Editing an antibody Fv against a Corynebacterium PadR protein

The target was a Corynebacterium protein containing the N-terminal domain of a PadR transcription regulator. The binding site spanned several helices, a loop and neighbouring strands, and offered both charged side chains and small nonpolar surfaces. All structures and binding outcomes here were computed predictions, with nothing measured experimentally.

Target sequence: MTFPQPWIRAFMPTAVLRCLRDGPAHGYAIAQSLEALGFGRPKGGSLYPVLGKLEDAGFIEASWAPSESGPGRKTYAITTKGEAELADAHAMLDQLRASLLDAPTTRKDTK

Starting antibody Fv: VH: QVQLVQSGAEVKKPGASVKVSCKAFGYTFTRLRMHWVRQAPGQGLEWVGWIATDPIITNYAQKFQGRVTMTRDTSISTAYMELSRLRSDDTAVYYCARGRAGSGGLLIWGQGTMVTVSS VL: DIQMTQSPSSVSASVGDRVTIACRASESIVYYLNWYQQRPGKAPQLLIYAAYRLQSGVPSRFSGSGSGTDFTLTINSLQPEDFATYYCQQDIYSLATFGGGTKLEIK

Structure prediction before any mutation:
Amino acid sequence: MTFPQPWIRAFMPTAVLRCLRDGPAHGYAIAQSLEALGFGRPKGGSLYPVLGKLEDAGFIEASWAPSESGPGRKTYAITTKGEAELADAHAMLDQLRASLLDAPTTRKDTK
Amino acid sequence: QVQLVQSGAEVKKPGASVKVSCKAFGYTFTRLRMHWVRQAPGQGLEWVGWIATDPIITNYAQKFQGRVTMTRDTSISTAYMELSRLRSDDTAVYYCARGRAGSGGLLIWGQGTMVTVSS
Amino acid sequence: DIQMTQSPSSVSASVGDRVTIACRASESIVYYLNWYQQRPGKAPQLLIYAAYRLQSGVPSRFSGSGSGTDFTLTINSLQPEDFATYYCQQDIYSLATFGGGTKLEIK
């Protein structure tokens, strides 16, 4: 199943953070996880600009892990600030679903 | 196929340290955080912390800050939890557990390691 | 720290009964809540993740509901193998806290 392109663009940052809750990963592993989520394989270098923006915002951190059989790999890990951003995004997705499927005026004072 | 196998039971005196191991099988060890959870006899579950393995990143429950150290050896797919300055109320079964990929929840649990602290 | 309060601490019920176990968080955890079953002498087993999602292989008589601060585990048509202790656990912000547990005894 593949989502519409506007949704993929809008939610790719959230999807990346979700993948990194499992543990640190390099870009190739993140791309595989995004494909498994229905985001398709990132095109035209679309993943790495998103990783850059998440890093600039402090939501992920990059590090280099040495390799015994080749050059080191850049791995990304979600930060505490990134965890908070992801939790906020999940809460907002719940609200968005309610807004689009429920009546826009939910009475809060019925009790 | 996925399993976690822990080291054997330990008996320690107060003031000592204990180091429990957890060897992972059947998945890429470095992709998923490893959690540690303990349970005193007749008591509930208590989260100790987790370790991400490459790069190493740790997150400990406040109760254990300063007394717990989590490490790993990626060459043998093994995580470790060391608890220092042991007290009798540290007597518990210590579990390692791996999270569910793609979402929360501790899916794969080791068999547990009994640590008994007595004089 | 986020505190998790389970109720009741124990319950006795008969085979075929419907049992409900409550879990309350001290602040909103959205839906970052998991449920575990622990049979005597065994490691816990994941039943429910993300508040309402049933883990593969778990019988459909188990269900979870709630969001924010108030959550419920329901067991419909209780079976003899459901005798165990049940724990909720939050995992928001890369932290984890377990509830105190609910011991289910079958009459």

HC and LC mark the antibody's heavy and light chains, and residues without either label belong to the target. Numbering is sequential along each chain and follows no antibody scheme.

In the starting model, the heavy chain met the stretch from Arg18 to Pro24, while the light chain lay along the helix running from Glu83 to Asp94. Both chains reached Arg21 and Glu83. Each round edited the working design, meaning the best so far, and was judged against it.

In round 1, applying HC p.Asp54Asn + LC p.Tyr31Phe was predicted to strengthen binding. LC Phe31, in CDR-L1, rested against His90 and Asp94 as the tyrosine had, suggesting that the hydroxyl was dispensable. HC residue 54, in CDR-H2, lost its charge but still only grazed the surface around Pro24 and Thr75. The contacts did not explain the gain or assign it to either edit. Both were carried forward.

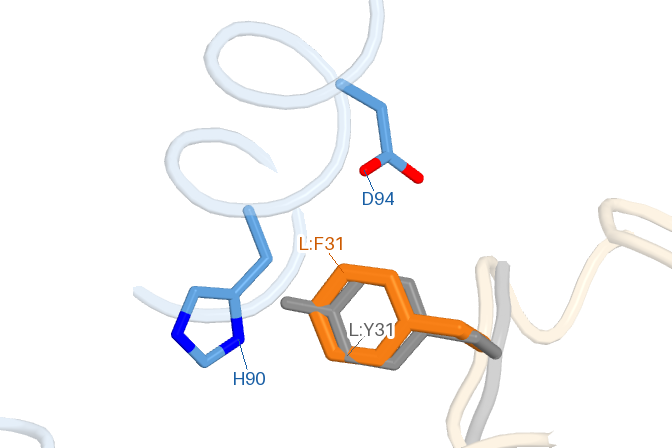
LC p.Tyr31Phe is shown with the old side chain in gray, the new one in orange, and target residues His90 and Asp94 in blue. Here and below, any dashes link polar atoms that lie close in one sampled model; the text counts only contacts that most of the models share.

Predicted binding after LC p.Tyr32Lys, in round 2, was far worse than that of the working design. This CDR-L1 tyrosine had nestled against Arg21, Ala87 and His90 and hydrogen-bonded to His90. The variant could not be placed with confidence, plausibly because lysine removed the ring and brought a positive charge near Arg21.

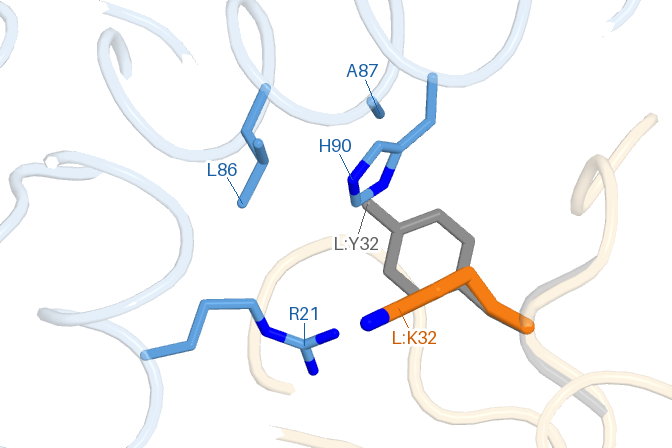
LC p.Tyr32Lys is laid onto the earlier design's pose beside Arg21, Ala87 and His90.

Round 3's variant, HC p.Leu32Arg + HC p.Arg33Ser, seemed a far weaker binder when modelled with the target, and it had no reliable pose. In CDR-H1, HC Leu32 had leaned on Asp22. HC Arg33 had formed a salt bridge with Glu83 and hydrogen bonds with the backbone of Arg21 and Asp22. Serine was probably too short to span these parts of the site, though the two edits were not separated.

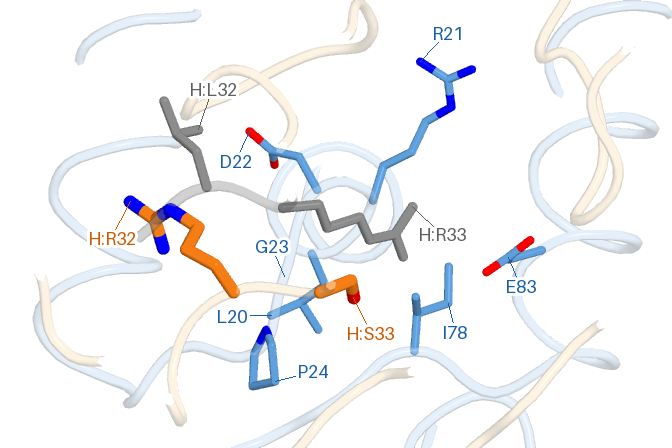
HC p.Leu32Arg + HC p.Arg33Ser is shown with Arg21, Asp22 and Glu83.

Relative to the working design, HC p.Arg33Pro in round 4 was predicted to bind far worse. No convincing complex emerged. Proline could not replace the salt bridge to Glu83, and its constrained backbone, which lacks an amide hydrogen, may also have disrupted the main-chain pairing with Asp22.

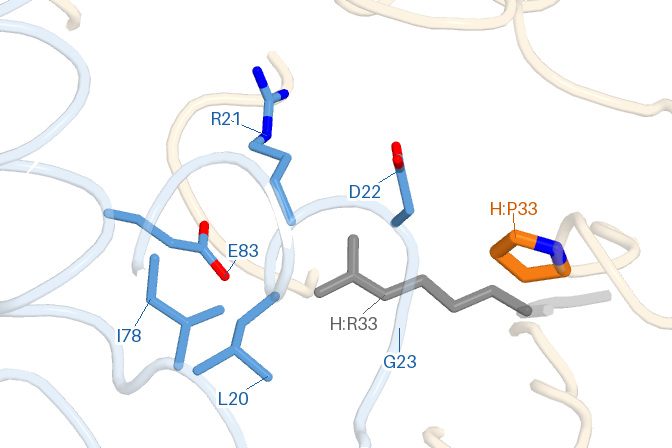
HC p.Arg33Pro is shown with Arg21, Asp22 and Glu83.

When HC p.Leu32Tyr + HC p.Ser103Arg was applied in round 5, predicted binding weakened. HC Tyr32 kept the contact with Asp22. In CDR-H3, where serine had only brushed Arg18 and Asp22, HC Arg103 reached His90 but also sat close to the positive Arg18. Repulsion may have outweighed the added packing, which included HC Arg31 against Ala25, although the tyrosine could also have contributed.

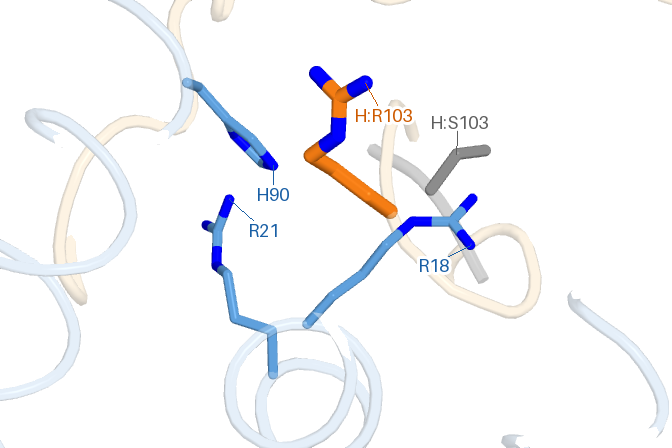
HC p.Ser103Arg is shown with Arg18, Arg21 and His90.

In round 6, computed binding after HC p.Gly102Asp + LC p.Val30Tyr fell far below that of the working design, and the pose was uncertain. HC Gly102 had hydrogen-bonded through its backbone to Arg18 and Asp22, while LC Val30 had fitted against His90 and Ala91. An acid near Asp22, a bulky ring against the helix, or both could have been responsible.

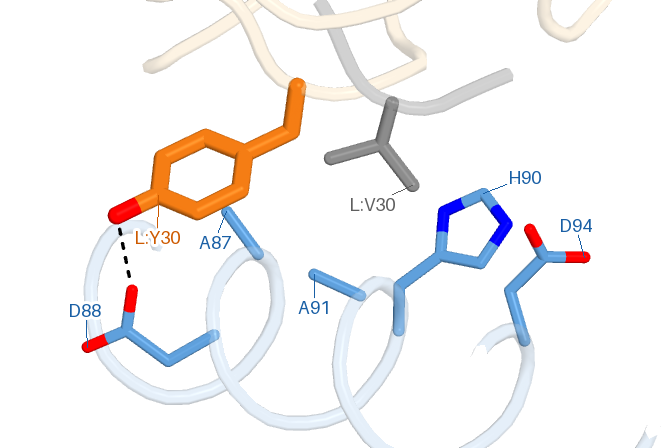
LC p.Val30Tyr is shown with His90, Ala91 and Asp94.

Modelled with the target in round 7, the HC p.Pro55Phe variant appeared to be a much weaker binder. The CDR-H2 proline had sat against Pro24, and its replacement left no dependable pose. Proline probably supplied both a compact nonpolar contact and a loop shape that phenylalanine could not preserve.

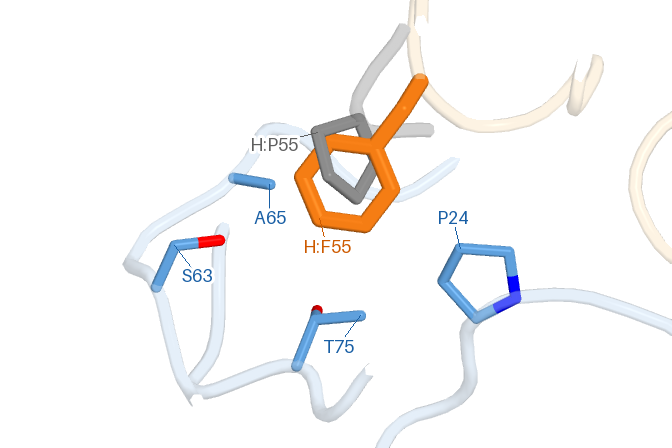
HC p.Pro55Phe is shown with Pro24, Ala65 and Thr75.

Compared with the working design, round 8's HC p.Arg33Lys + HC p.Asn54Asp was expected to bind worse. HC Lys33 still hydrogen-bonded to the backbone of Arg21, but it lost the Glu83 salt bridge and the main-chain bond with Asp22. New contacts elsewhere, with Pro24, Ser33 and Ala65, did not compensate. Arginine's reach and branched tip seemed to matter beyond its charge, though the peripheral HC Asp54 also undid part of round 1.

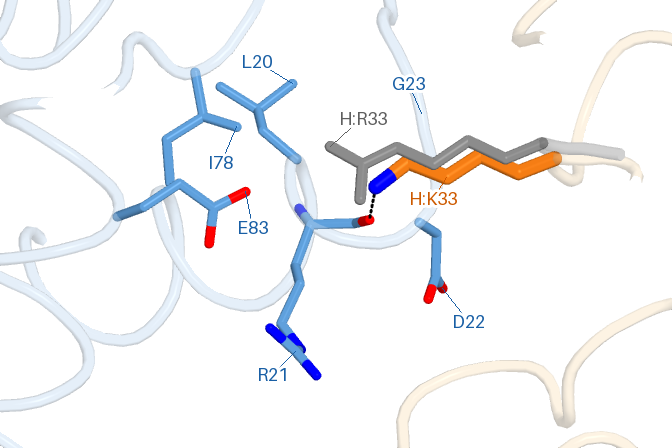
HC p.Arg33Lys is shown with Arg21, Asp22 and Glu83.

Applying LC p.Tyr32Leu in round 9 was predicted to weaken binding sharply. Leucine still touched His90 but gave up the hydrogen bond to it, along with the packing against Arg21 and Ala87. A new salt bridge from LC Asp91 to Arg21 did not rescue the design. Together with round 2, this suggested that the position needed tyrosine's broad ring and polar tip.

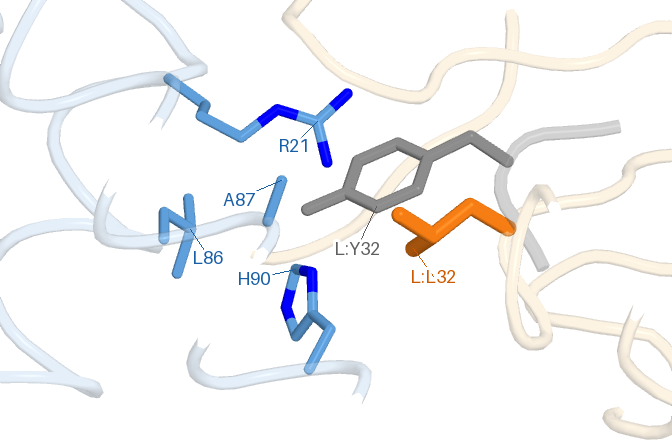
LC p.Tyr32Leu is shown with Arg21, Ala87 and His90.

Modelled binding after LC p.Val30Phe, in round 10, was far poorer than that of the working design. Valine's fit against His90 and Ala91 gave way to an uncertain placement. The likely cause was too little room for a ring beside the helix, which would also fit the tyrosine tried in round 6.

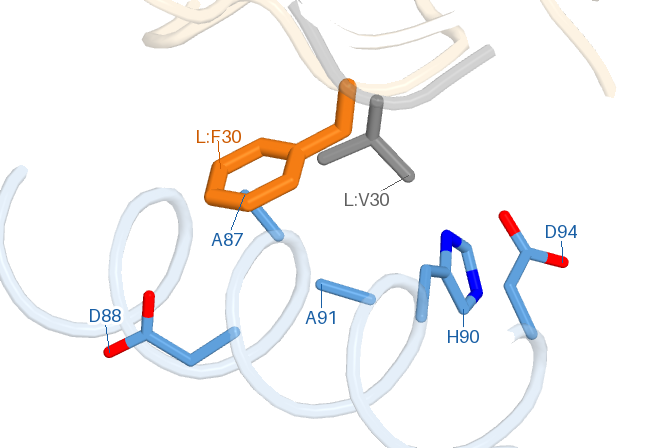
LC p.Val30Phe is shown with His90, Ala91 and Asp94.

The HC p.Arg31Trp + HC p.Ser103Gly variant of round 11 was modelled as a weaker binder. HC Trp31, like the arginine before it, only skimmed the region from Asp22 to Pro24. HC Gly103 gained a backbone hydrogen bond to Asp22 and LC Asp91 a salt bridge with Arg21, while HC Arg33 lost its packing against Arg21. These mixed changes offered no clear explanation.

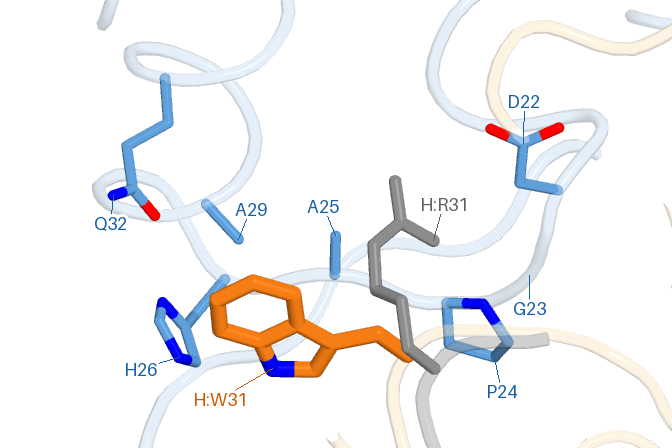
HC p.Arg31Trp is shown with Asp22, Gly23, Pro24, His26 and Gln32.

Against the working design, LC p.Tyr93His in round 12 was predicted to bind much worse. The CDR-L3 tyrosine had covered Glu83, Ala84 and Ala87, whereas histidine kept only Ala84, and HC Arg33 no longer packed against Arg21. The smaller, more polar ring probably covered this alanine-rich helix face less well.

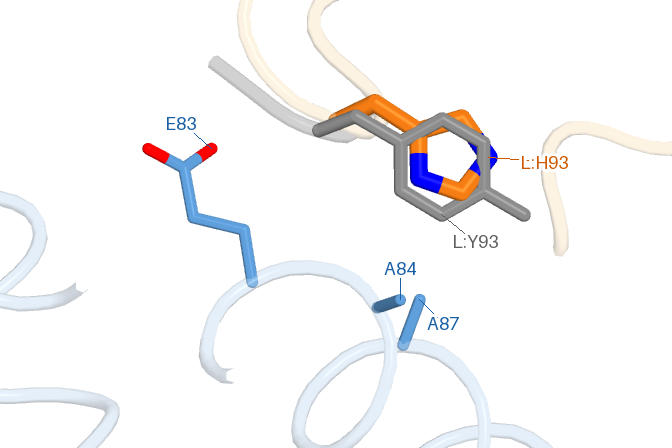
LC p.Tyr93His is shown with Glu83, Ala84 and Ala87.

When HC p.Arg33Asp + LC p.Asp91Gln was applied in round 13, computed binding weakened greatly, with no trustworthy pose. An acid now stood where HC Arg33 had paired with Glu83. LC Asp91 had bonded to Arg21 through its backbone, and glutamine removed a negative charge near that arginine. Both changes plausibly spoiled the charge match, and the round 1 design remained the working design.

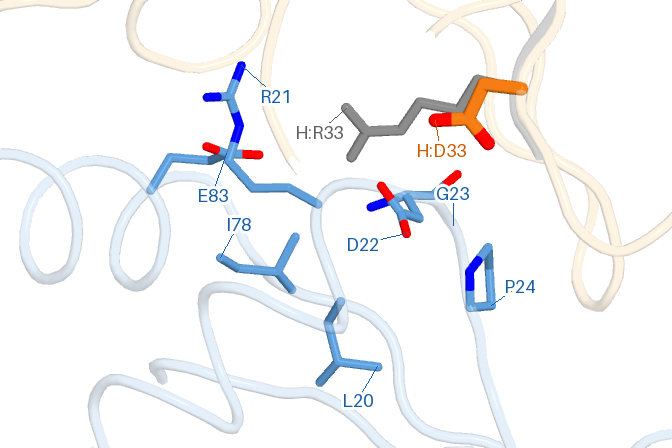
HC p.Arg33Asp is laid onto the earlier design's pose beside Arg21, Asp22 and Glu83.

In round 14, predicted binding after HC p.Gly102Leu was better than that of the working design. This CDR-H3 position kept its backbone hydrogen bonds to Arg18 and Asp22, and the new side chain settled against Cys19, Ser33 and Leu37. Leucine apparently covered a largely nonpolar patch that glycine had left vacant. The edit was carried forward.

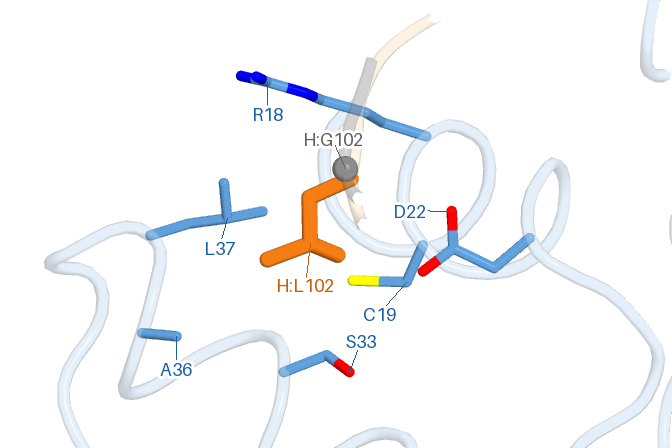
HC p.Gly102Leu is shown with Arg18, Cys19, Asp22, Ser33 and Leu37.

Round 15's HC p.Leu102Glu variant, modelled in the complex, seemed a far weaker binder. Glutamate kept the backbone bond to Arg18 but lost the one to Asp22 and all of leucine's packing, although HC Ser103 picked up a backbone bond to Asp22. A carboxylate probably suited neither the nonpolar patch nor the nearby Asp22, consistent with the aspartate in round 6. Leucine stayed.

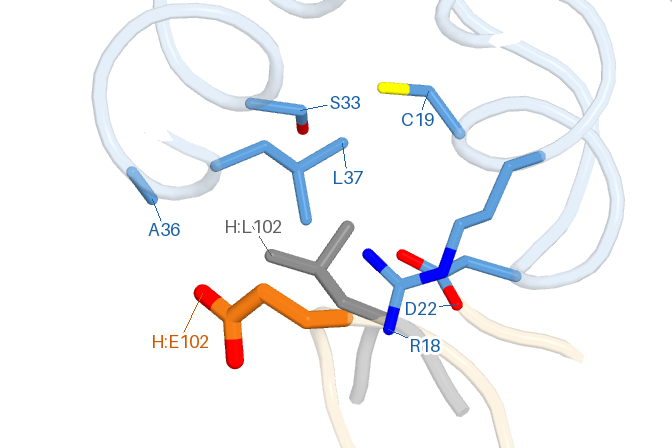
HC p.Leu102Glu is shown with Arg18, Cys19, Asp22, Ser33 and Leu37.

Relative to the working design, HC p.Gly99Gln + HC p.Gly105Ala in round 16 was expected to bind better. Neither CDR-H3 glycine had made lasting contact with the target. HC Gln99 now hydrogen-bonded to the backbone of Arg21, while HC Ala105 remained uninvolved in contacts. HC Arg31 also gained a salt bridge with Asp22 and hydrogen bonds to the backbone of Cys19 and Gly23, though LC Ser94 lost its packing against Glu83. Replacing flexible glycines may have steadied the loop and its neighbours, but neither edit was tested alone. Both were kept.

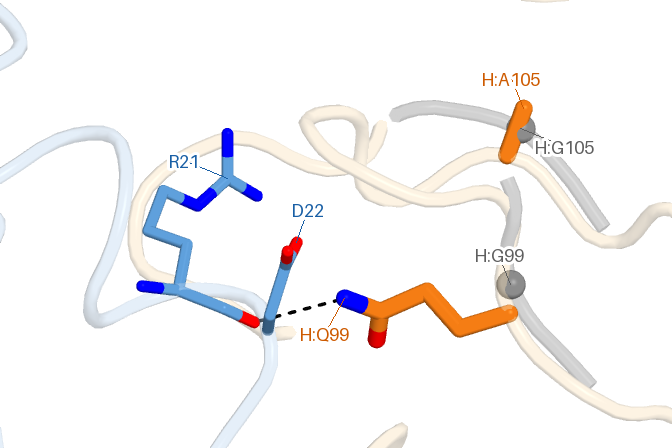
HC p.Gly99Gln + HC p.Gly105Ala is shown with Arg21 and Asp22.

Applying HC p.Gly104Arg + LC p.Ser94Tyr in round 17 was predicted to weaken binding severely, and it left the pose unresolved. HC Gly104 had lain just within reach of Arg21, and LC Ser94 had hydrogen-bonded to Arg21 and Glu83. Either large replacement could have crowded this junction, and the arginine may also have repelled Arg21.

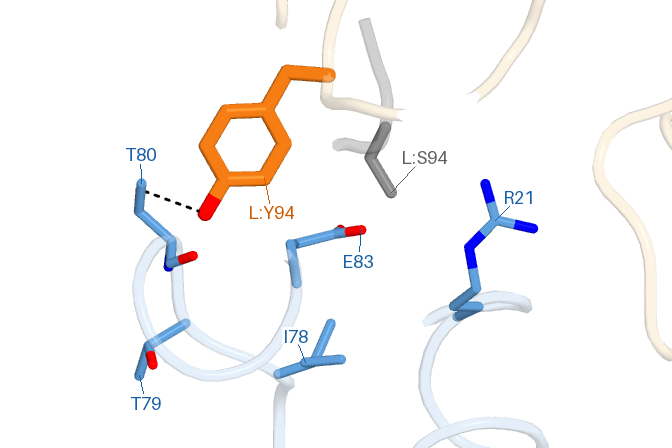
LC p.Ser94Tyr is shown with Arg21, Ile78 and Glu83.

Computed binding after HC p.Ile57Phe + LC p.Ile92Thr, in round 18, was far worse than that of the working design. HC Phe57 kept its contact with Pro24 and added Ala77, and HC Pro55 reached Thr75. However, LC Thr92 lost the isoleucine's hold on Ala87, and Arg21 lost both its packing with LC Tyr32 and its hydrogen bond with LC Ser94. A loosened light chain was the likelier cause, though the pairing left this unproven.

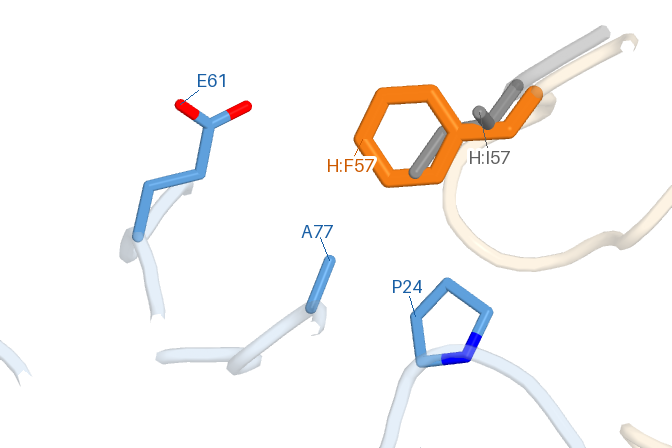
HC p.Ile57Phe is shown with Pro24, Glu61 and Ala77.

The best design overall came from round 16 and carried HC p.Asp54Asn + HC p.Gly99Gln + HC p.Gly102Leu + HC p.Gly105Ala + LC p.Tyr31Phe. It was predicted to bind far better than the starting antibody, and its interface was modelled with confidence.

Final sequence: VH: QVQLVQSGAEVKKPGASVKVSCKAFGYTFTRLRMHWVRQAPGQGLEWVGWIATNPIITNYAQKFQGRVTMTRDTSISTAYMELSRLRSDDTAVYYCARQRALSGALLIWGQGTMVTVSS VL: DIQMTQSPSSVSASVGDRVTIACRASESIVFYLNWYQQRPGKAPQLLIYAAYRLQSGVPSRFSGSGSGTDFTLTINSLQPEDFATYYCQQDIYSLATFGGGTKLEIK

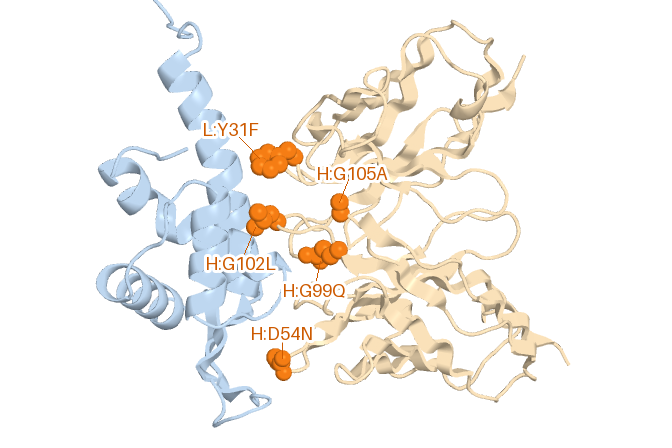
The whole final complex is shown with the target in pale blue, the binder in pale orange and the side chains that differ from the start as orange spheres.

The predictions favored a binder that surrounded Arg21, Asp22 and Glu83 with well-placed polar partners. Arginine at HC 33 was central, linking the target's backbone to Glu83. It was joined by HC Arg31, HC Gln99, LC Asp91 and a small hydrogen-bonding serine at LC 94. Around that centre, the models preferred close-fitting packing: leucine at HC 102 against Cys19 and Leu37, proline at HC 55 against Pro24, and tyrosines at LC 32 and LC 93 along the helix bearing Ala87. That helix also seemed to suit a compact valine at LC 30 and, less certainly, isoleucine at LC 92.

The predictions disfavored replacing HC Arg33 or either of those tyrosines, putting an acid at HC 102, and forcing aromatic rings into LC 30 or HC 55. On the weaker evidence of paired edits, they also argued against arginine at HC 103 or HC 104, near the target's own arginines, and against bulk at LC 94. Added contacts tended to help only when the existing polar network and helix packing largely survived.